Researcher: The binder covers several helices and their neighbouring loops on a carboxymuconolactone decarboxylase family protein from Mycobacterium sp.

The target sequence is: MARTPLGTISEYTRHGDNPTPPNLALSIGHPTALADANLALFGCLARGDVSARFRKLATLSVAAVLRNGYEWGHHAPTAAGVGISKKCVDAIRNGERGVLDDSDQLIVDYAAAVERQDVSDDLWRRISAELTVPQQVQLTTLSALYGFYSRIQVALQVDQDLGYDSEF

The starting binder is: MSLKDMLADKSYDFPSEVGYYFIEERYNIAEVFLNKHPEIDTDNVTDETFEEYLKKFKKYFKEYDKNLKKLRKKYR

The two are predicted to dock like this:
Amino acid sequence: MARTPLGTISEYTRHGDNPTPPNLALSIGHPTALADANLALFGCLARGDVSARFRKLATLSVAAVLRNGYEWGHHAPTAAGVGISKKCVDAIRNGERGVLDDSDQLIVDYAAAVERQDVSDDLWRRISAELTVPQQVQLTTLSALYGFYSRIQVALQVDQDLGYDSEF
Amino acid sequence: MSLKDMLADKSYDFPSEVGYYFIEERYNIAEVFLNKHPEIDTDNVTDETFEEYLKKFKKYFKEYDKNLKKLRKKYR
Repeated sequence: MARTPLGTISEYTRHGDNPTPPNLALSIGHPTALADANLALFGCLARGDVSARFRKLATLSVAAVLRNGYEWGHHAPTAAGVGISKKCVDAIRNGERGVLDDSDQLIVDYAAAVERQDVSDDLWRRISAELTVPQQVQLTTLSALYGFYSRIQVALQVDQDLGYDSEF
Repeated sequence: MSLKDMLADKSYDFPSEVGYYFIEERYNIAEVFLNKHPEIDTDNVTDETFEEYLKKFKKYFKEYDKNLKKLRKKYR
């Protein structure tokens, strides 16, 4: 049961989508300006230079490291829409190697290392060879941001959104 | 503002079987749609061509929306 009531978020989107934000986004809305700042940051990453595929891989990877059912429930079902097969989703969930192609595995490994705070020089060399500087920063920020969300969700006991599975 | 962003913004007007999409997902759906349509010149969008692309995107979104219910059950 959530420790804090859902807060508020202003009309961030130009087209009035605010009435149905997820519980996490609303939980940060004490005050409204805090939820708005979070949405603005997240929006920059969603519209940024890292592909939807790589962003989903990073999100799933961090959720798997943290065994985060809230984020898994939101993101695993939509992985197919960005070309990540169920077999690959299962491999990320279980930490299974040898299933993802090398490029996808690199993204998964990097995001996990960001969460664990153990990005080696070798891992950095491999990532920086694949990505531009804006992409490097955006992928890193996104990976850290899902750790940030997970800590809030756990501390405030944020309830899963209606219609989403909460089991990792 | 990119064509991807404009399409994603307009998707809030579309009917939805799922009912709610996490905000990132609308941008992801638009990105995948545009990747499947390399004939669309995203640098030269007019009011007339935008309406054409929006019509195609709405059809794509409707198919995606129907499939998402199945995908959510599949990952349980």

Modeller: Every structure and every gain or loss in binding here is computed, with no measurement to confirm it.

Researcher: What about isoleucine 23 to methionine with arginine 76 to tyrosine? Ile23 lies against the target's Leu39 and Phe42, and the terminal Arg76 grazes its Asp165.

Modeller: Predicted binding is about unchanged, so the starting design remains the running best. Met23 keeps only Leu39, while Tyr76 meets Pro77 and Asp165 and hydrogen-bonds to the Gly73 backbone. Gain and loss may cancel.

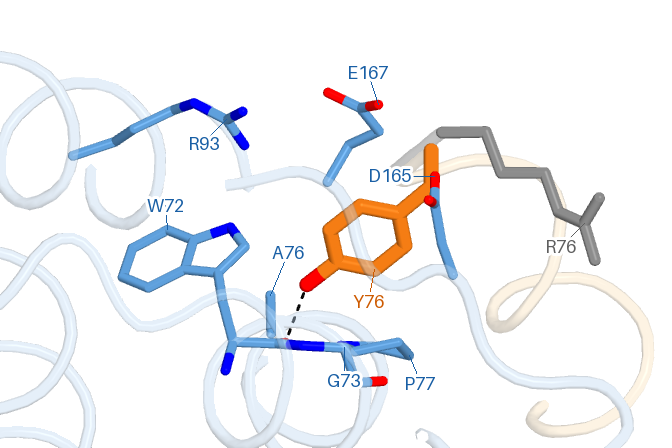
Arginine 76 to tyrosine near Gly73, Pro77 and Asp165, with the old side chain gray, the new orange and target residues blue. These views use one predicted model apiece and draw its polar contacts as dashes; a bond that most other predictions lack is treated as absent in the text.

Researcher: And arginine 72 to methionine? In the binder's third helix, Arg72 touches the target's Pro77 and Tyr164, hydrogen-bonding to the latter.

Modeller: This is a better predicted binder and becomes the running best. Met72 gives up the hydrogen bond, keeps both neighbours and adds Gly163. A long, flexible side chain probably suits these rings without needing a charge.

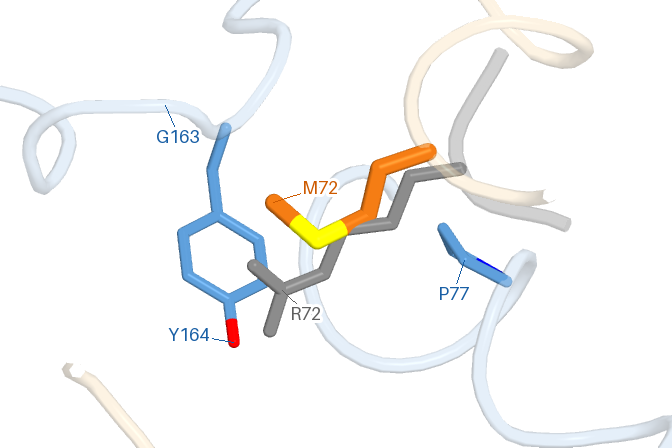
Arginine 72 to methionine beside Pro77, Gly163 and Tyr164.

Researcher: What of tyrosine 12 to glutamine with phenylalanine 22 to lysine? The binder's Tyr12 rests on the target's His15 and Pro19, and its loop residue Phe22 on Pro22, Tyr70, His74 and His75.

Modeller: The prediction hardly moves, and neither is kept. Gln12 only skims the target. Lys22 forms a salt bridge with the target's Glu71, touches His74 and hydrogen-bonds to His75, so polar contacts may compensate for lost aromatic packing.

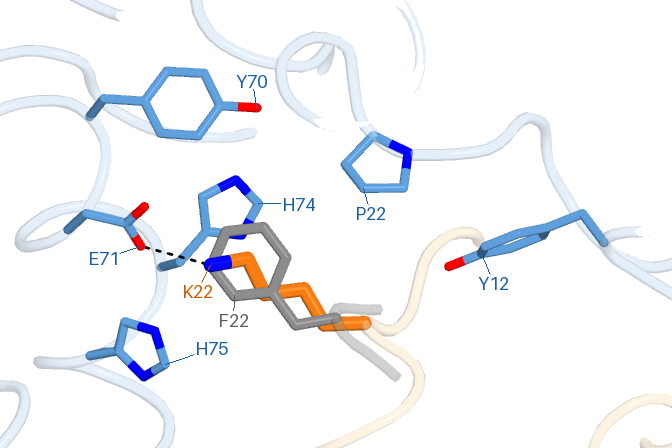
Phenylalanine 22 to lysine near Tyr70, Glu71, His74 and His75.

Researcher: How does tyrosine 64 to tryptophan fare? Tyr64, in the third helix, covers the target's Gly81.

Modeller: It gives a better predicted binder, the new running best. Trp64 has the same partner. Glycine has no side chain, so the broader ring may cover its exposed backbone more fully.

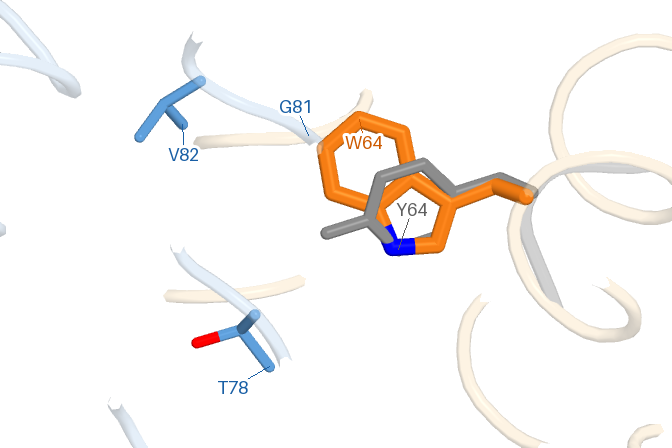
Tyrosine 64 to tryptophan near Thr78, Gly81 and Val82.

Researcher: Along that helix, Leu71 touches the target's Pro77. What happens with leucine 71 to glutamate?

Modeller: The variant is a better predicted binder and carries forward. The binder's Glu71 meets Pro77 and Ala80, and its Tyr75 regains contact with Val89. No salt bridge appears. Perhaps glutamate's carbon stem packs while its charge stays in water.

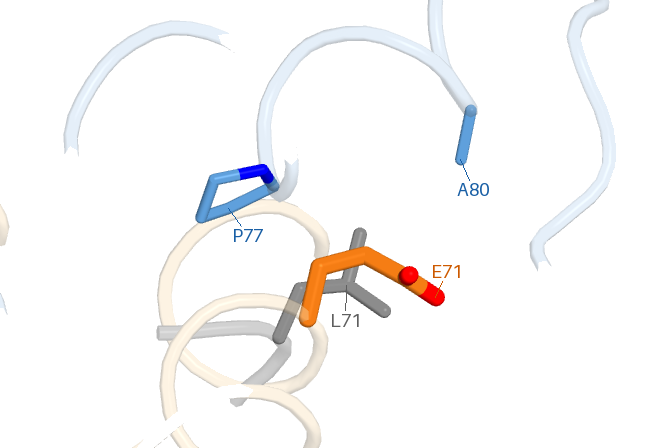
Leucine 71 to glutamate beside Pro77 and Ala80.

Researcher: And phenylalanine 22 to glutamine with arginine 26 to tyrosine? Phe22 sits among the target's Pro22, Tyr70, His74 and His75, while Arg26, in the second helix, grazes Pro19.

Modeller: Together they make a poorer predicted binder and are set aside. Neither new residue holds a steady contact, and the binder shifts on the target. Losing the ring's packing could contribute, but the replacements cannot be judged separately.

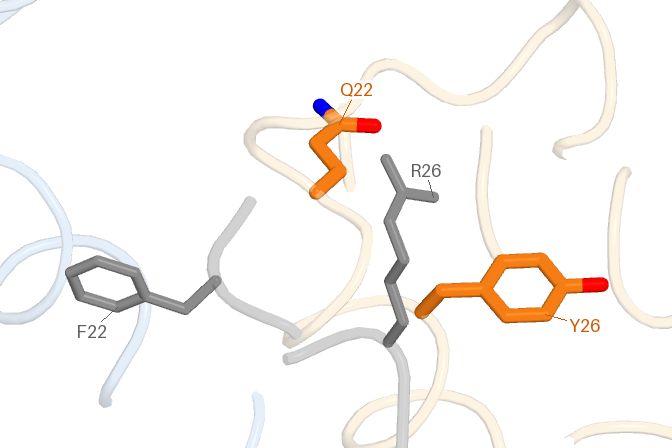
Phenylalanine 22 to glutamine and arginine 26 to tyrosine, with the old binder laid onto the new pose.

Researcher: What about going back, methionine 72 to arginine? Met72 contacts the target's Pro77, Gly163 and Tyr164.

Modeller: It is an equally good predicted binder, near enough, and Met72 stays. Arginine recovers the Tyr164 hydrogen bond but loses Gly163. Methionine's earlier advantage may therefore depend on the surrounding residues.

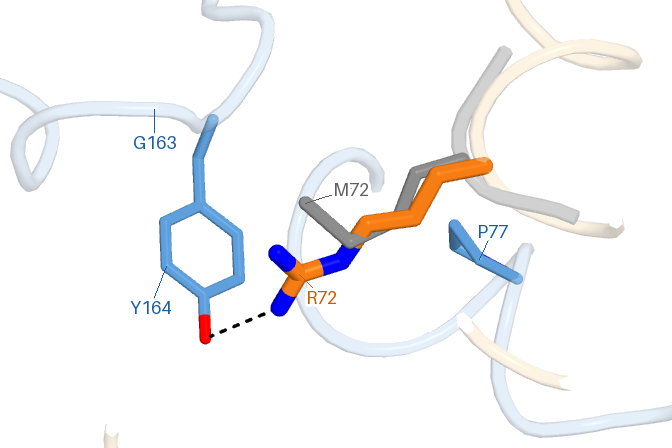
Methionine 72 to arginine beside Pro77, Gly163 and Tyr164.

Researcher: Take threonine 42 to valine with tryptophan 64 to tyrosine. Thr42, in a binder loop, has no lasting target contact, and Trp64 covers the target's Gly81.

Modeller: That pair yields a poorer predicted binder and is dropped. Val42 stays clear of the target, and Tyr64 still meets Gly81. The smaller ring is the likelier cause, given the earlier result there, though valine may contribute.

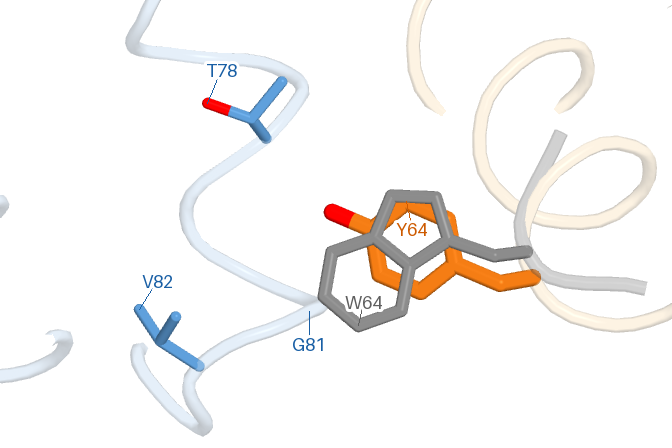
Tryptophan 64 to tyrosine near Thr78, Gly81 and Val82.

Researcher: And arginine 76 to lysine, where the binder's Arg76 now holds no steady contact?

Modeller: Predicted binding stays level, so arginine remains. Lys76 merely brushes the target's Asp165, and exchanging positive charges at a chain end probably matters little.

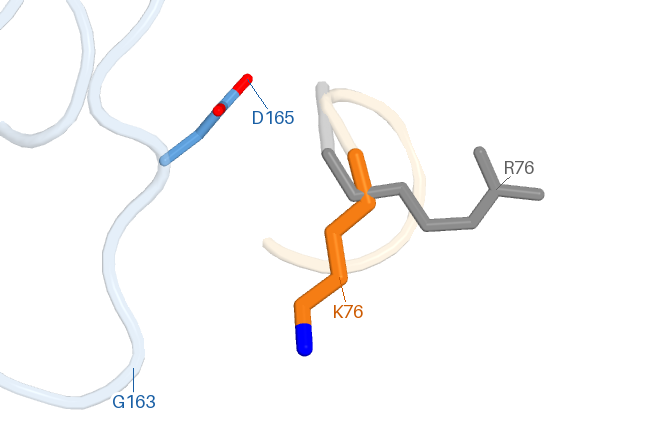
Arginine 76 to lysine near Gly163 and Asp165.

Researcher: What of glutamate 31 to glutamine with tyrosine 75 to glutamate? Glu31, in the second helix, touches the target's Ala52, hydrogen-bonds to its backbone and forms a salt bridge with Arg55. Tyr75 lies across Ala76, Pro77, Lys86 and Val89.

Modeller: This is a far poorer predicted binder, and it is discarded. The binder has no reliable placement, so new contacts cannot be read. Removing the salt bridge, burying a charge on a largely nonpolar patch, or both could be responsible.

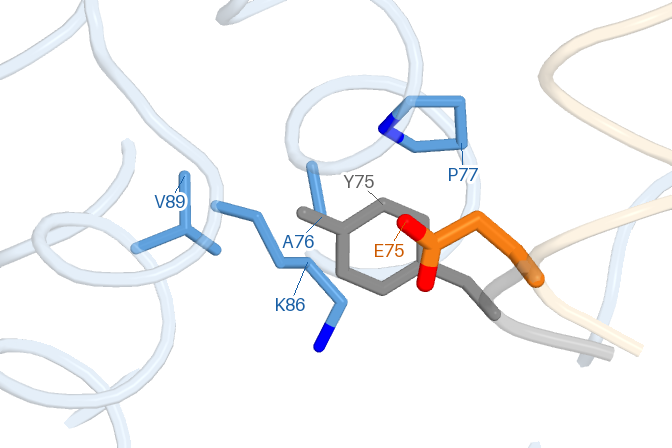
Tyrosine 75 to glutamate, with Ala76, Pro77, Lys86 and Val89.

Researcher: How about glutamate 31 to tyrosine alone, at that same contact with Ala52 and Arg55?

Modeller: Again the result is a far poorer predicted binder with no trustworthy placement, so Glu31 stays. This isolates the position. A bulky, neutral ring presumably cannot replace a carboxylate that engages both backbone and arginine.

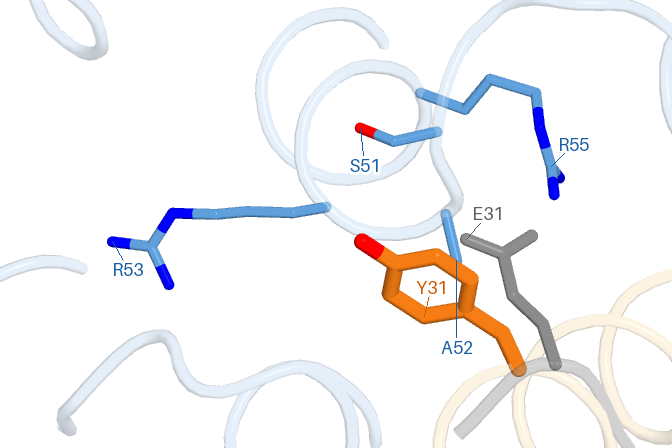
Glutamate 31 to tyrosine near Ala52 and Arg55, with the variant laid onto the earlier design's pose.

Researcher: In the first helix, Asp5 leans on the target's Arg47. What does aspartate 5 to glutamine do?

Modeller: It leaves a comparable predicted binder and is not adopted. Gln5 still touches Arg47, suggesting that this contact needs no negative charge.

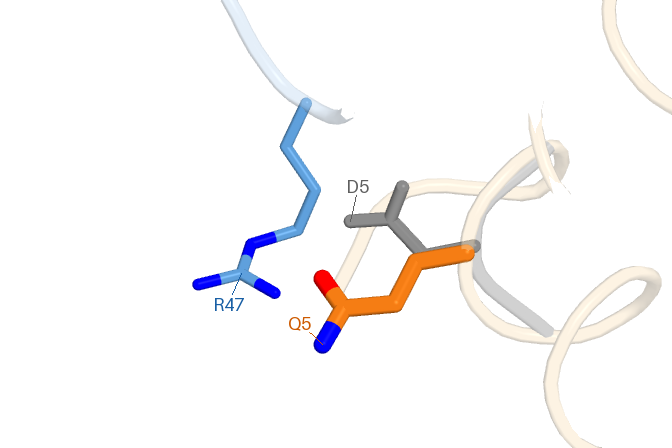
Aspartate 5 to glutamine beside Arg47.

Researcher: And methionine 6 to lysine with phenylalanine 22 to proline? Met6 has no regular partner, while Phe22 contacts the target's Pro22, Tyr70, His74 and His75.

Modeller: The variant is neither a better nor a poorer predicted binder, and the running best stands. Lys6 finds no partner, and Pro22 in the binder only grazes the target's Tyr12. The contacts do not explain why losing the ring costs so little.

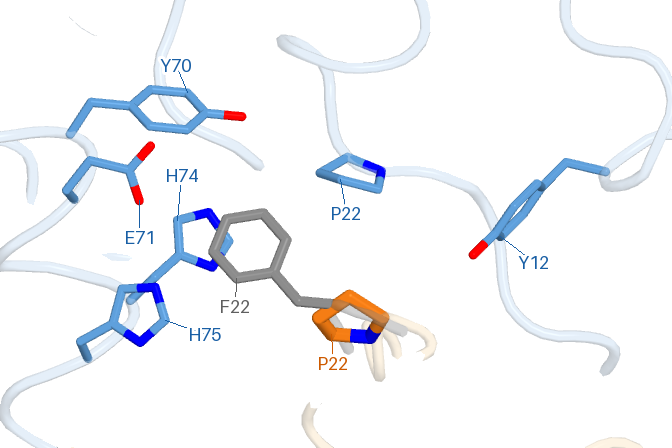
Phenylalanine 22 to proline, with the target's Tyr12, Pro22, Tyr70, His74 and His75.

Researcher: What about methionine 72 to valine, where Met72 spans the target's Pro77, Gly163 and Tyr164?

Modeller: Valine makes a poorer predicted binder and is not kept. It retains Pro77 and Tyr164 but misses Gly163. Arginine misses it too without penalty, so valine's short, branched shape, also less suited to helices, is the likelier reason.

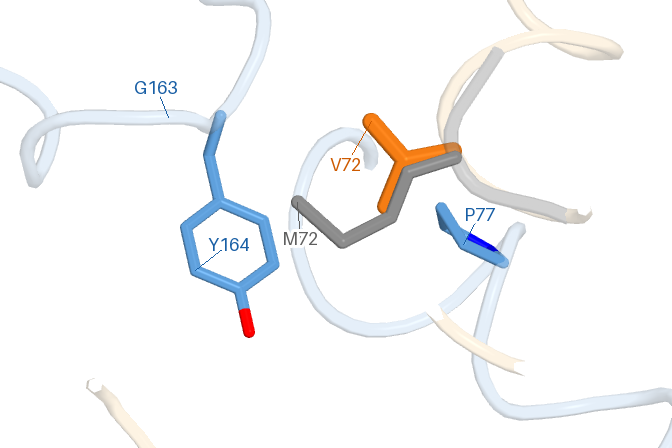
Methionine 72 to valine beside Pro77, Gly163 and Tyr164.

Researcher: And proline 15 to glycine? Pro15, in a binder loop, skims the target's Asn18.

Modeller: The prediction is much the same, and proline stays. Gly15 skims Asp17 instead, so the position seems peripheral.

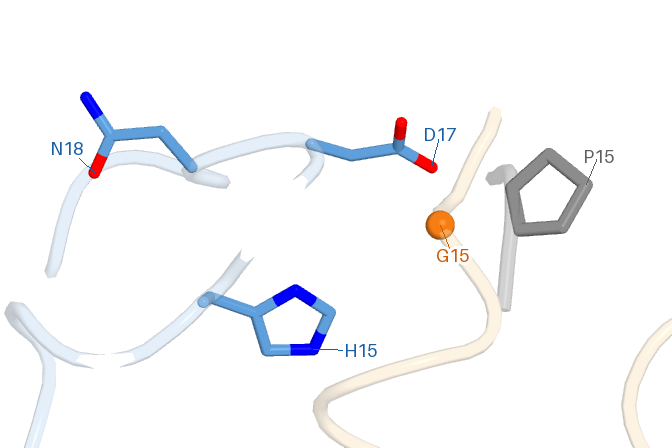
Proline 15 to glycine near His15, Asp17 and Asn18.

Researcher: How does tyrosine 75 to tryptophan compare? Tyr75 covers the target's Ala76, Pro77, Lys86 and Val89.

Modeller: It is a similar predicted binder, so tyrosine remains. Trp75 meets the same residues, and either ring appears sufficient.

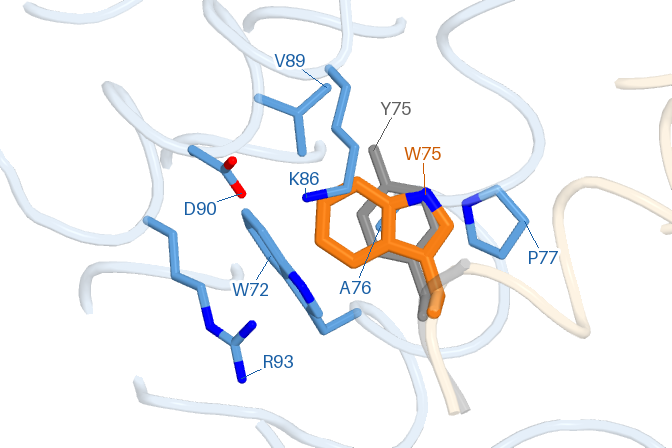
Tyrosine 75 to tryptophan near Ala76, Pro77, Lys86 and Val89.

Researcher: What of arginine 26 to tyrosine with asparagine 28 to aspartate? Arg26 grazes the target's Pro19. Asn28, also in the second helix, touches Ala52 and Val82 and hydrogen-bonds to Arg55.

Modeller: The pair gives a better predicted binder, and both carry forward. Asp28 keeps its packing and turns the hydrogen bond into a salt bridge, while Tyr26 just brushes Arg14. Added charge at the same size is a plausible reason, though neither replacement is isolated.

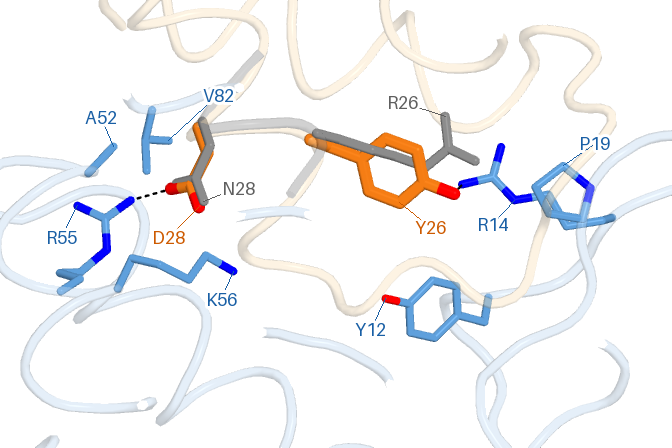
Asparagine 28 to aspartate and arginine 26 to tyrosine, with Arg14, Pro19, Ala52, Arg55 and Val82.

Researcher: Which design is best overall?

Modeller: That one, carrying Tyr26, Asp28, Trp64, Glu71 and Met72. It is a far better predicted binder than the start, with a confidently modelled interface.

Its sequence is: MSLKDMLADKSYDFPSEVGYYFIEEYYDIAEVFLNKHPEIDTDNVTDETFEEYLKKFKKYFKEWDKNLKKEMKKYR

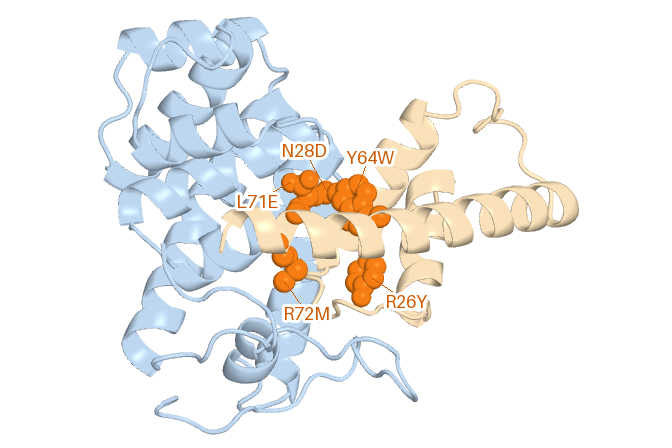
The final complex, with the target pale blue, the binder pale orange and side chains that differ from the start as orange spheres.

Researcher: What does this target want from a binder?

Modeller: The predictions favor acidic side chains on the binder's second helix, facing the target's Ala52 and Arg55. In the best design, Asp28 makes the salt bridge and Glu31 holds the Ala52 backbone. On the third helix, they favor tryptophan at 64 over Gly81, glutamate at 71 beside Pro77 and Ala80, and a long side chain at 72 against Pro77 and Tyr164. Either tyrosine or tryptophan serves at 75.

Binder positions 5, 15 and 76 appear tolerant, and Phe22 can sometimes be replaced despite its packing. The predictions argue against tyrosine at 31, valine at 72, a return to the smaller ring at 64, and giving up the charge at 31 together with the ring at 75.